# Mutating a nanobody against Enterococcus nitrogen regulatory protein P-II

The target was nitrogen regulatory protein P-II from Enterococcus.

Target sequence: MKLVTAIIRDNKYYETKAALLEQNFFSLNTYRVLGRGKEQQNYAVNKSDVRNSTIRCPFVSKRIIEIYIEEKNVDRLVETILRVNQTGNKGDGKIFITPLDEAIRIRTNETGIEALA

Starting nanobody, numbered sequentially along the chain: QVQLQESGGGLVQPGGSLRLSCAASGFTFSDTAMYWVRQAPEKGLEWVSTIFGDNGNKYYKDSVKGRFTVSRDNAKNTLYLQMNSLKPEDAAQYYCAKRGESGEIDFGNYVAKAYRGQGTQVTVSS

Co-folded model of the target and the binder:
């Protein structure tokens, strides 16, 4: 079992969700976060205000998608996320694949892969 | 230990055919998506084909569609690439590849190609 965590552009979320549904990946968790990345820049707030210092924008809005999945489906899941989000530009995001030792469905005490369904 | 061993390369004339093989060991082959990639001299790695483990679906780079066929034999842990109607632009070192088991995937395709064999040379003489 694996946890697949994707950190993607927030404006790519709905296209990613649609592709995941098309590939029969129905269960996911998602939330927005603020992330500090290499693409952050210092900005002048207003060109007419020459006395002001540059205001930094230290964070970029990102979307996290978390999917708990059995091993045999990981490759297809990862490729689905890559297909939608890979533009070749900085800020496309990252995918983390983490071992998952155990899953337990609270309602039924089902464990392992059965708890993921 | 993950091991991938490509074979079946050689010299062919334009329009000819080759069948590449990749013997795999050290992982659950039947669960694993497998990739064919190639590298021409002084060029980067180029994706050629994918075959998924879970559903067997096959995907091809546009320039090889209709000419190349990827297949797998899960009982023999062997990946194949049938290459027909070969062109001079297909000449390259061909590798089979698989993704690593866990870790970070940068969208630059790093982890999807983490394990490769030594490759097999395909040469198309003019």

Nothing was measured in a laboratory; all structures and effects on binding were a model's predictions.

## Design 1: Thr32→Arg and Ala33→Val

In the binder's CDR1, Thr32 grazed target Asp75, while Ala33 rested against it and made a backbone hydrogen bond to it. The two mutations brought a large predicted loss. No reliable pose emerged, so contacts could not explain the result.

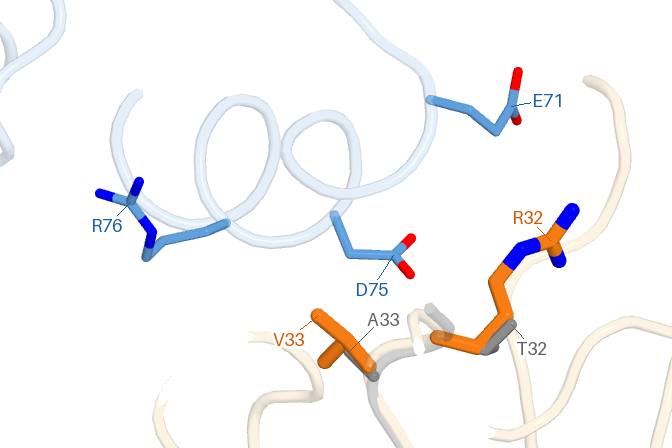
Thr32→Arg and Ala33→Val laid onto the earlier pose, with old side chains gray, new ones orange, and target Glu71, Asp75 and Arg76 blue. Each close-up shows one of several predicted models, with close polar atoms joined by dashes; the text follows the consensus of the predictions, so the two can differ.

## Design 2: Glu101→Asp and Gly103→Asp

In CDR3, Glu101 formed a salt bridge and a backbone hydrogen bond with target Lys2, close to target Glu71. Binder Gly103 paired backbones with target Ile97. This design was far inferior by the score and could not be placed confidently. An acid beside hydrophobic Ile97 may have been costly, though neither mutation was tested alone.

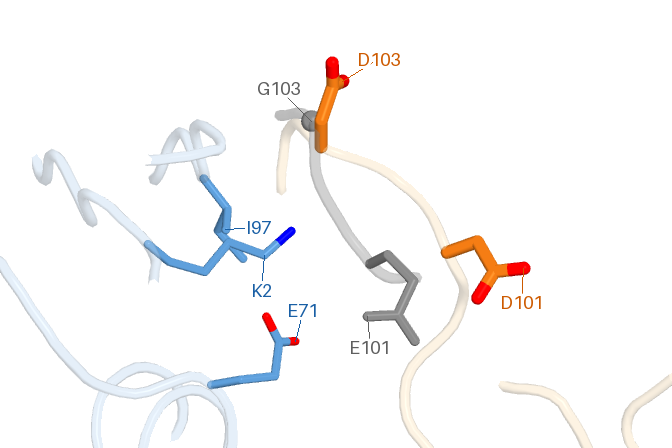
Glu101→Asp and Gly103→Asp with target Lys2, Glu71 and Ile97.

## Design 3: Ala33→Thr and Asn55→Pro

Binder Ala33 lay against target Asp75, and Asn55 in CDR2 brushed target Arg76. The predicted loss was large, and the pose uncertain. Proline may have strained CDR2, or threonine may have fitted poorly.

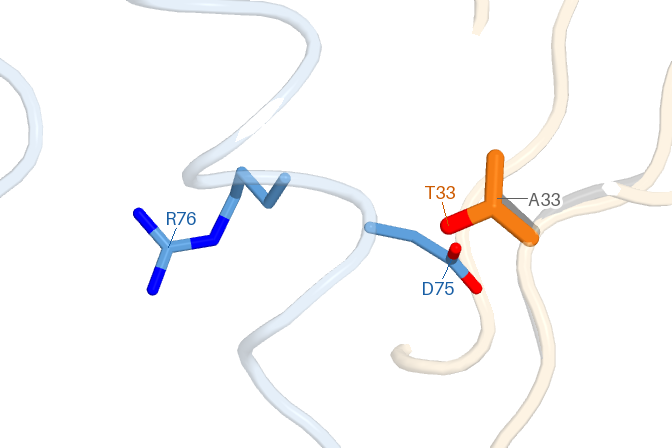
Ala33→Thr laid onto the earlier pose, with target Asp75 and Arg76.

## Design 4: Thr32→Glu and Asp54→Thr

Binder Thr32 scarcely reached target Asp75, whereas Asp54 in CDR2 hydrogen-bonded to target Asn73 and formed a salt bridge with Arg76. The result was about level with the starting design, which remained the incumbent.

Glu32 put a like charge near target Asp75, and Thr54 held no stable contact. Binder Asn57 and Tyr59 took over hydrogen bonding to target Glu79 from Tyr35, perhaps offsetting those costs.

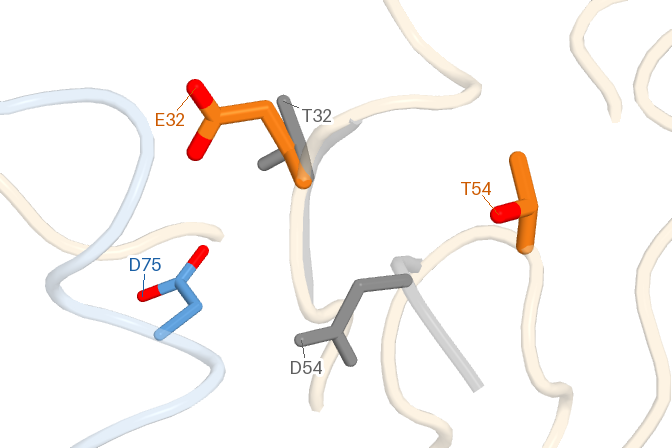
Thr32→Glu and Asp54→Thr with target Asp75, the old binder laid onto the new pose.

## Design 5: Glu104→Val and Phe107→Ile

In CDR3, Glu104 lay against target Lys94 and Phe96, forming a salt bridge with the lysine. Phe107 occupied a pocket lined by target Leu82, Asn85, Gln86 and Asp92 through Ile95. The design was superior by the score and became the incumbent.

Val104 kept both neighbors without the salt bridge. Ile107 filled the same pocket and added a backbone hydrogen bond with target Gly93. Binder Tyr110 gained one to target Gln86, although binder Ile105 lost some packing. The smaller isoleucine may have let the backbone settle closer, but the credit belonged to the pair.

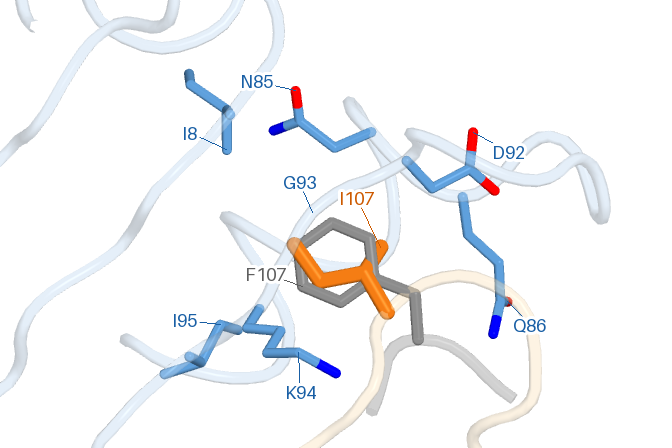
Phe107→Ile with target Ile8, Asn85, Gln86 and Asp92 through Ile95.

## Design 6: Phe52→Tyr and Arg99→Leu

Phe52 in CDR2 contacted the target helix at Asp75, Arg76 and Glu79. Arg99 in CDR3 formed a salt bridge with target Asp75 and leaned on Ile97. Replacing both gave a predicted loss.

Tyr52 hydrogen-bonded to target Thr80, and Leu99 met target Val78 and Leu82. These contacts apparently did not repay the missing salt bridge and other losses, including binder Asp31 against target Lys72.

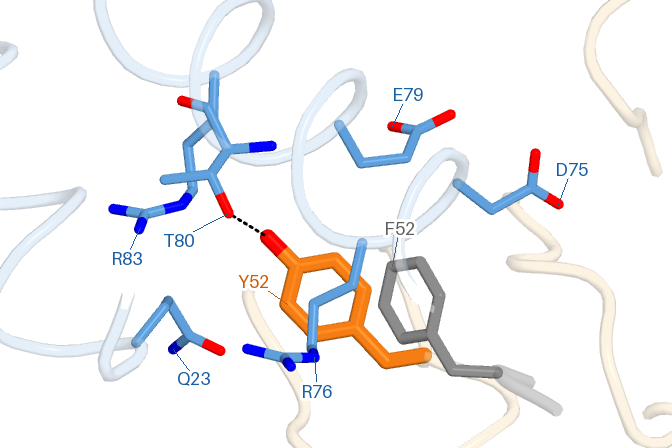
Phe52→Tyr with target Gln23, Asp75, Arg76, Glu79, Thr80 and Arg83.

## Design 7: Ala33→Val and Gly108→Ala

Binder Ala33 contacted target Asp75, while Gly108 in CDR3 only skimmed the target loop around Gly88 and Asp92. A predicted gain made this the incumbent, with Val104 and Ile107 carried along.

Val33 kept the backbone hydrogen bond and also reached target Glu79, and Ala108 settled against target Gly88 and Asp92. Both small nonpolar additions plausibly filled gaps. Ala33→Val had also been part of design 1, so its effect seemed to depend on the surrounding sequence.

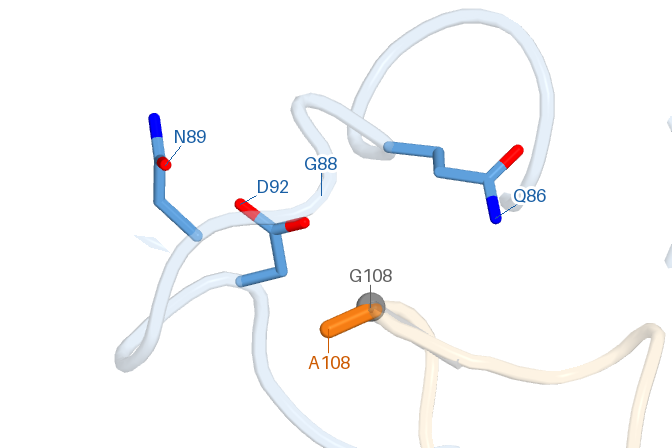
Gly108→Ala with target Gln86, Gly88, Asn89 and Asp92.

## Design 8: Arg99→Leu and Gly103→Glu

Binder Arg99 paired with the charge of target Asp75, and binder Gly103 with the backbone of target Ile97. By the score, the design was far inferior to the incumbent. It had no trustworthy pose, but the parallel with design 2 suggested that position 103 tolerated acids poorly.

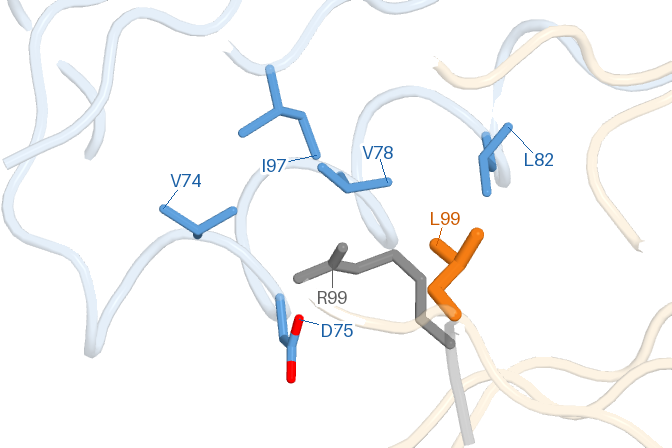
Arg99→Leu with target Val74, Asp75, Val78, Leu82 and Ile97.

## Design 9: Thr32→Arg and Phe52→Tyr

Binder Thr32 lightly touched target Asp75, and Phe52 now sat against target Gln23, Arg76 and Glu79. Predicted binding hardly changed, and the incumbent stayed.

Arg32 formed a salt bridge with target Asp75, and Tyr52 hydrogen-bonded to target Thr80, but binder Ile107 lost its backbone bond to target Gln86. New polar contacts must pay for displacing water, which may explain the lack of benefit.

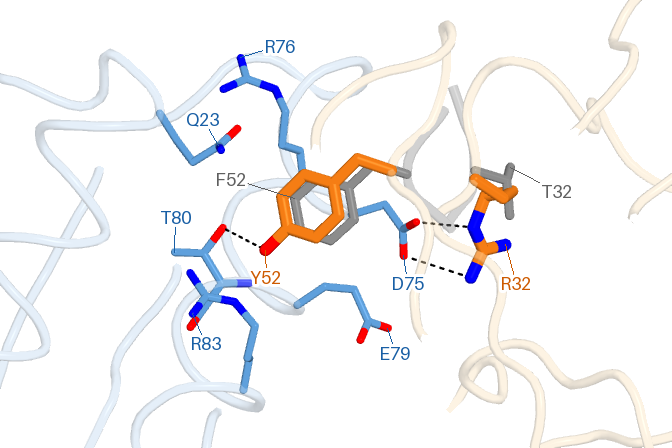
Thr32→Arg and Phe52→Tyr with target Gln23, Asp75, Arg76, Glu79, Thr80 and Arg83.

## Design 10: Phe52→Tyr and Arg99→Leu

The mutations of design 6 returned on the newer incumbent, where Phe52 touched target Gln23, Arg76 and Glu79, and Arg99 touched target Asp75 and Ile97. The outcome was roughly a tie by the score, and neither was kept.

Tyr52 again found target Thr80, and Leu99 target Val78 and Leu82. In this background, those contacts may have been enough to replace the salt bridge.

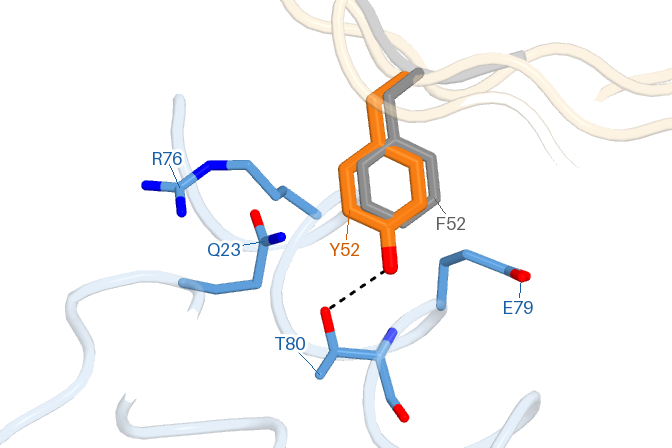
Phe52→Tyr with target Gln23, Arg76, Glu79 and Thr80.

## Design 11: Phe52→Tyr and Asn57→Asp

In CDR2, Phe52 rested on target Gln23, Arg76 and Glu79, and Asn57 just reached Gln23. A large predicted loss followed.

Tyr52 engaged only target Arg76, Asp57 made no lasting contact, and binder Val33 lost its hydrogen bond to target Asp75. Because Tyr52 had been tolerated in designs 9 and 10, the new acid was the likelier cause.

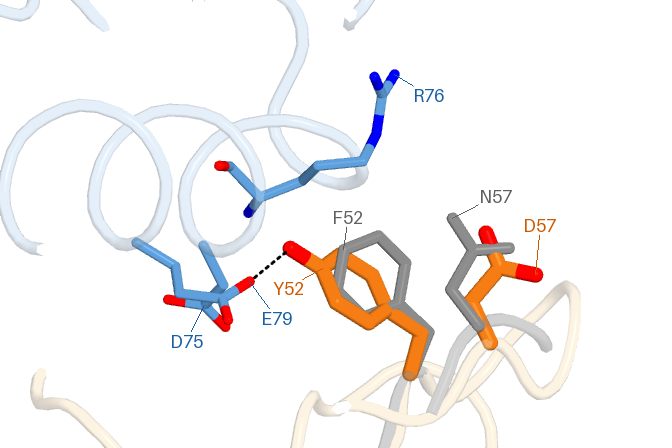
Phe52→Tyr and Asn57→Asp with target Asp75, Arg76 and Glu79, the old binder laid onto the new pose.

## Design 12: Thr32→Arg and Gly103→Leu

Binder Thr32 had marginal contact with target Asp75, and Gly103 shared a backbone hydrogen bond with target Ile97. The design was neither superior nor inferior by the score, so the incumbent stood.

Arg32 again paired with target Asp75, and Leu103 kept the backbone bond while packing against Ile97. Lost contacts with target Lys72 and Gln86 may have canceled these gains. Since leucine fitted, charge seemed more likely than size to have been the earlier problem at 103.

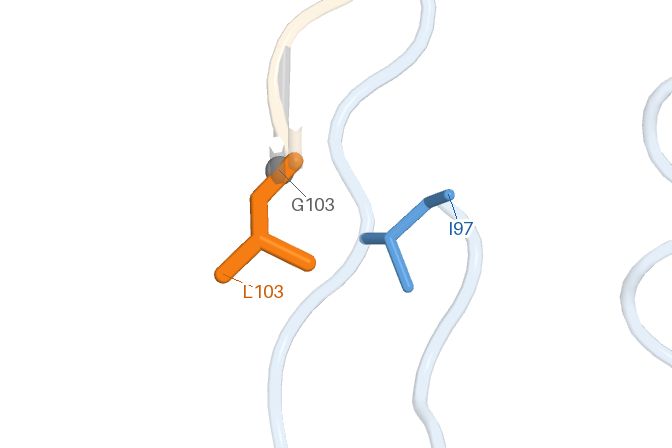
Gly103→Leu with target Ile97.

## Design 13: Val33→Tyr and Ile107→Asn

Binder Val33 sat against target Asp75 and Glu79, and Ile107 filled the pocket beside target Leu82 and Ile95. This pair proved far inferior by the score.

The pose shifted, Tyr33 lost the backbone bond to target Asp75, and Asn107 made only a hydrogen bond to target Gln86. A polar amide probably suited the pocket poorly, and tyrosine may have been too bulky.

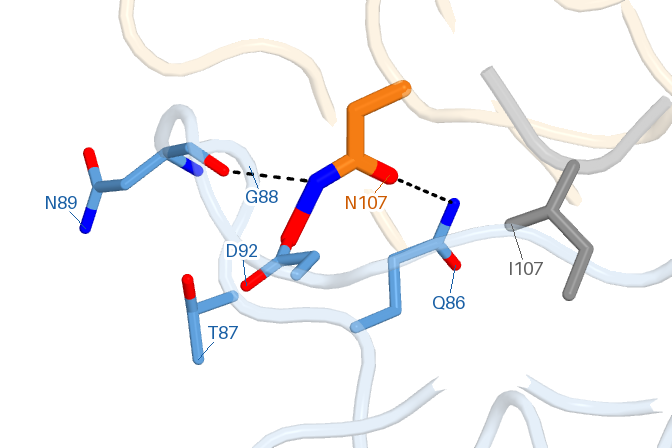
Ile107→Asn with target Gln86 through Asn89 and Asp92, the old binder laid onto the new pose.

## Design 14: Arg99→Leu and Tyr110→Pro

In CDR3, Arg99 engaged target Asp75 and Ile97, and Tyr110 lay on target Leu82. The result was a predicted loss.

Pro110 contacted target Leu82 and Gln86, but Leu99 only grazed target Val78 and Leu82. The salt bridge thus seemed to have been traded for little packing, and proline may also have distorted the loop.

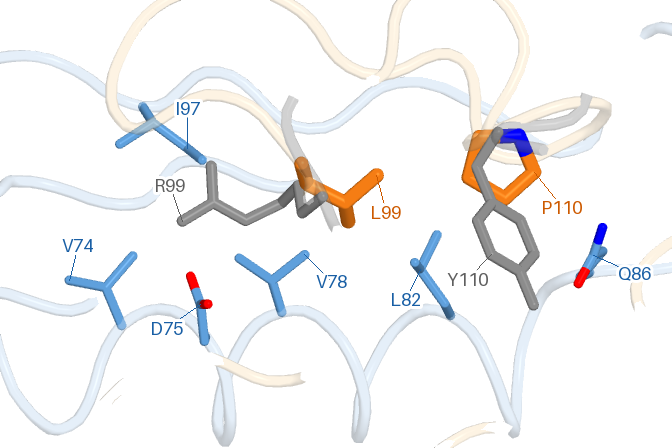
Arg99→Leu and Tyr110→Pro with target Val74, Asp75, Val78, Leu82, Gln86 and Ile97.

## Design 15: Val33→Asn and Ala108→Gly

Binder Val33 touched target Asp75 and Glu79, and Ala108 touched target Gly88 and Asp92. Mutating them caused a large predicted loss.

Both positions kept only faint contact, and binder Ile105 and Ile107 lost interactions too. This supported the idea that small nonpolar side chains helped seat the loops, without separating their contributions.

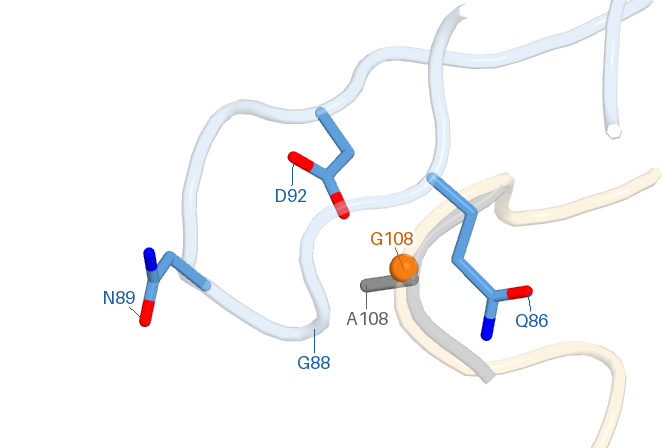
Ala108→Gly with target Gln86, Gly88, Asn89 and Asp92.

## What the predictions favored

Design 7 was the best overall, carrying Ala33→Val, Glu104→Val, Phe107→Ile and Gly108→Ala. It was far superior to the start by the score, and its interface was confidently predicted.

Final sequence: QVQLQESGGGLVQPGGSLRLSCAASGFTFSDTVMYWVRQAPEKGLEWVSTIFGDNGNKYYKDSVKGRFTVSRDNAKNTLYLQMNSLKPEDAAQYYCAKRGESGVIDIANYVAKAYRGQGTQVTVSS

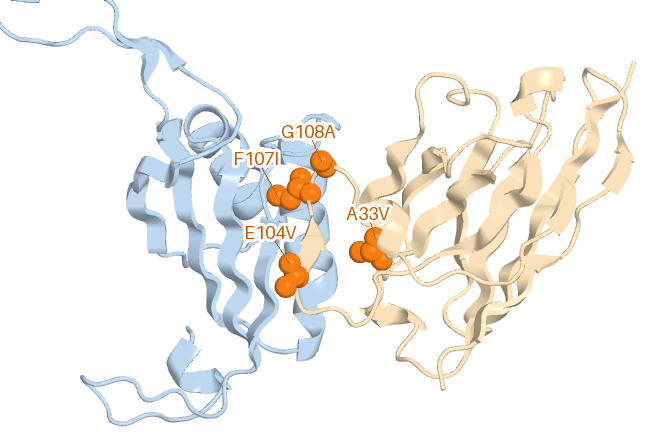
The final complex, with the target pale blue, the binder pale orange and the mutated side chains as orange spheres.

The predictions favored a CDR3 whose backbone at 103, 105 and 107 paired with target Ile97, Ile95 and Gly93. Compact nonpolar side chains suited this stretch: valine at 104 against target Phe96, isoleucine at 107 in the pocket, and alanine at 108 against the target loop.

Along the target helix bearing Asp75 and Glu79, they favored a binder with valine at 33 and aromatic rings retained at 35 and 52. Arginine was the safer choice at 99, since no design with leucine there gained.

They disfavored designs with acids at binder positions 57 or 103, polar or bulky residues at 33, asparagine at 107, or proline at 55 or 110, although each was tested only alongside another mutation. Extra salt bridges or hydrogen bonds from positions 32 and 52 brought no predicted gain.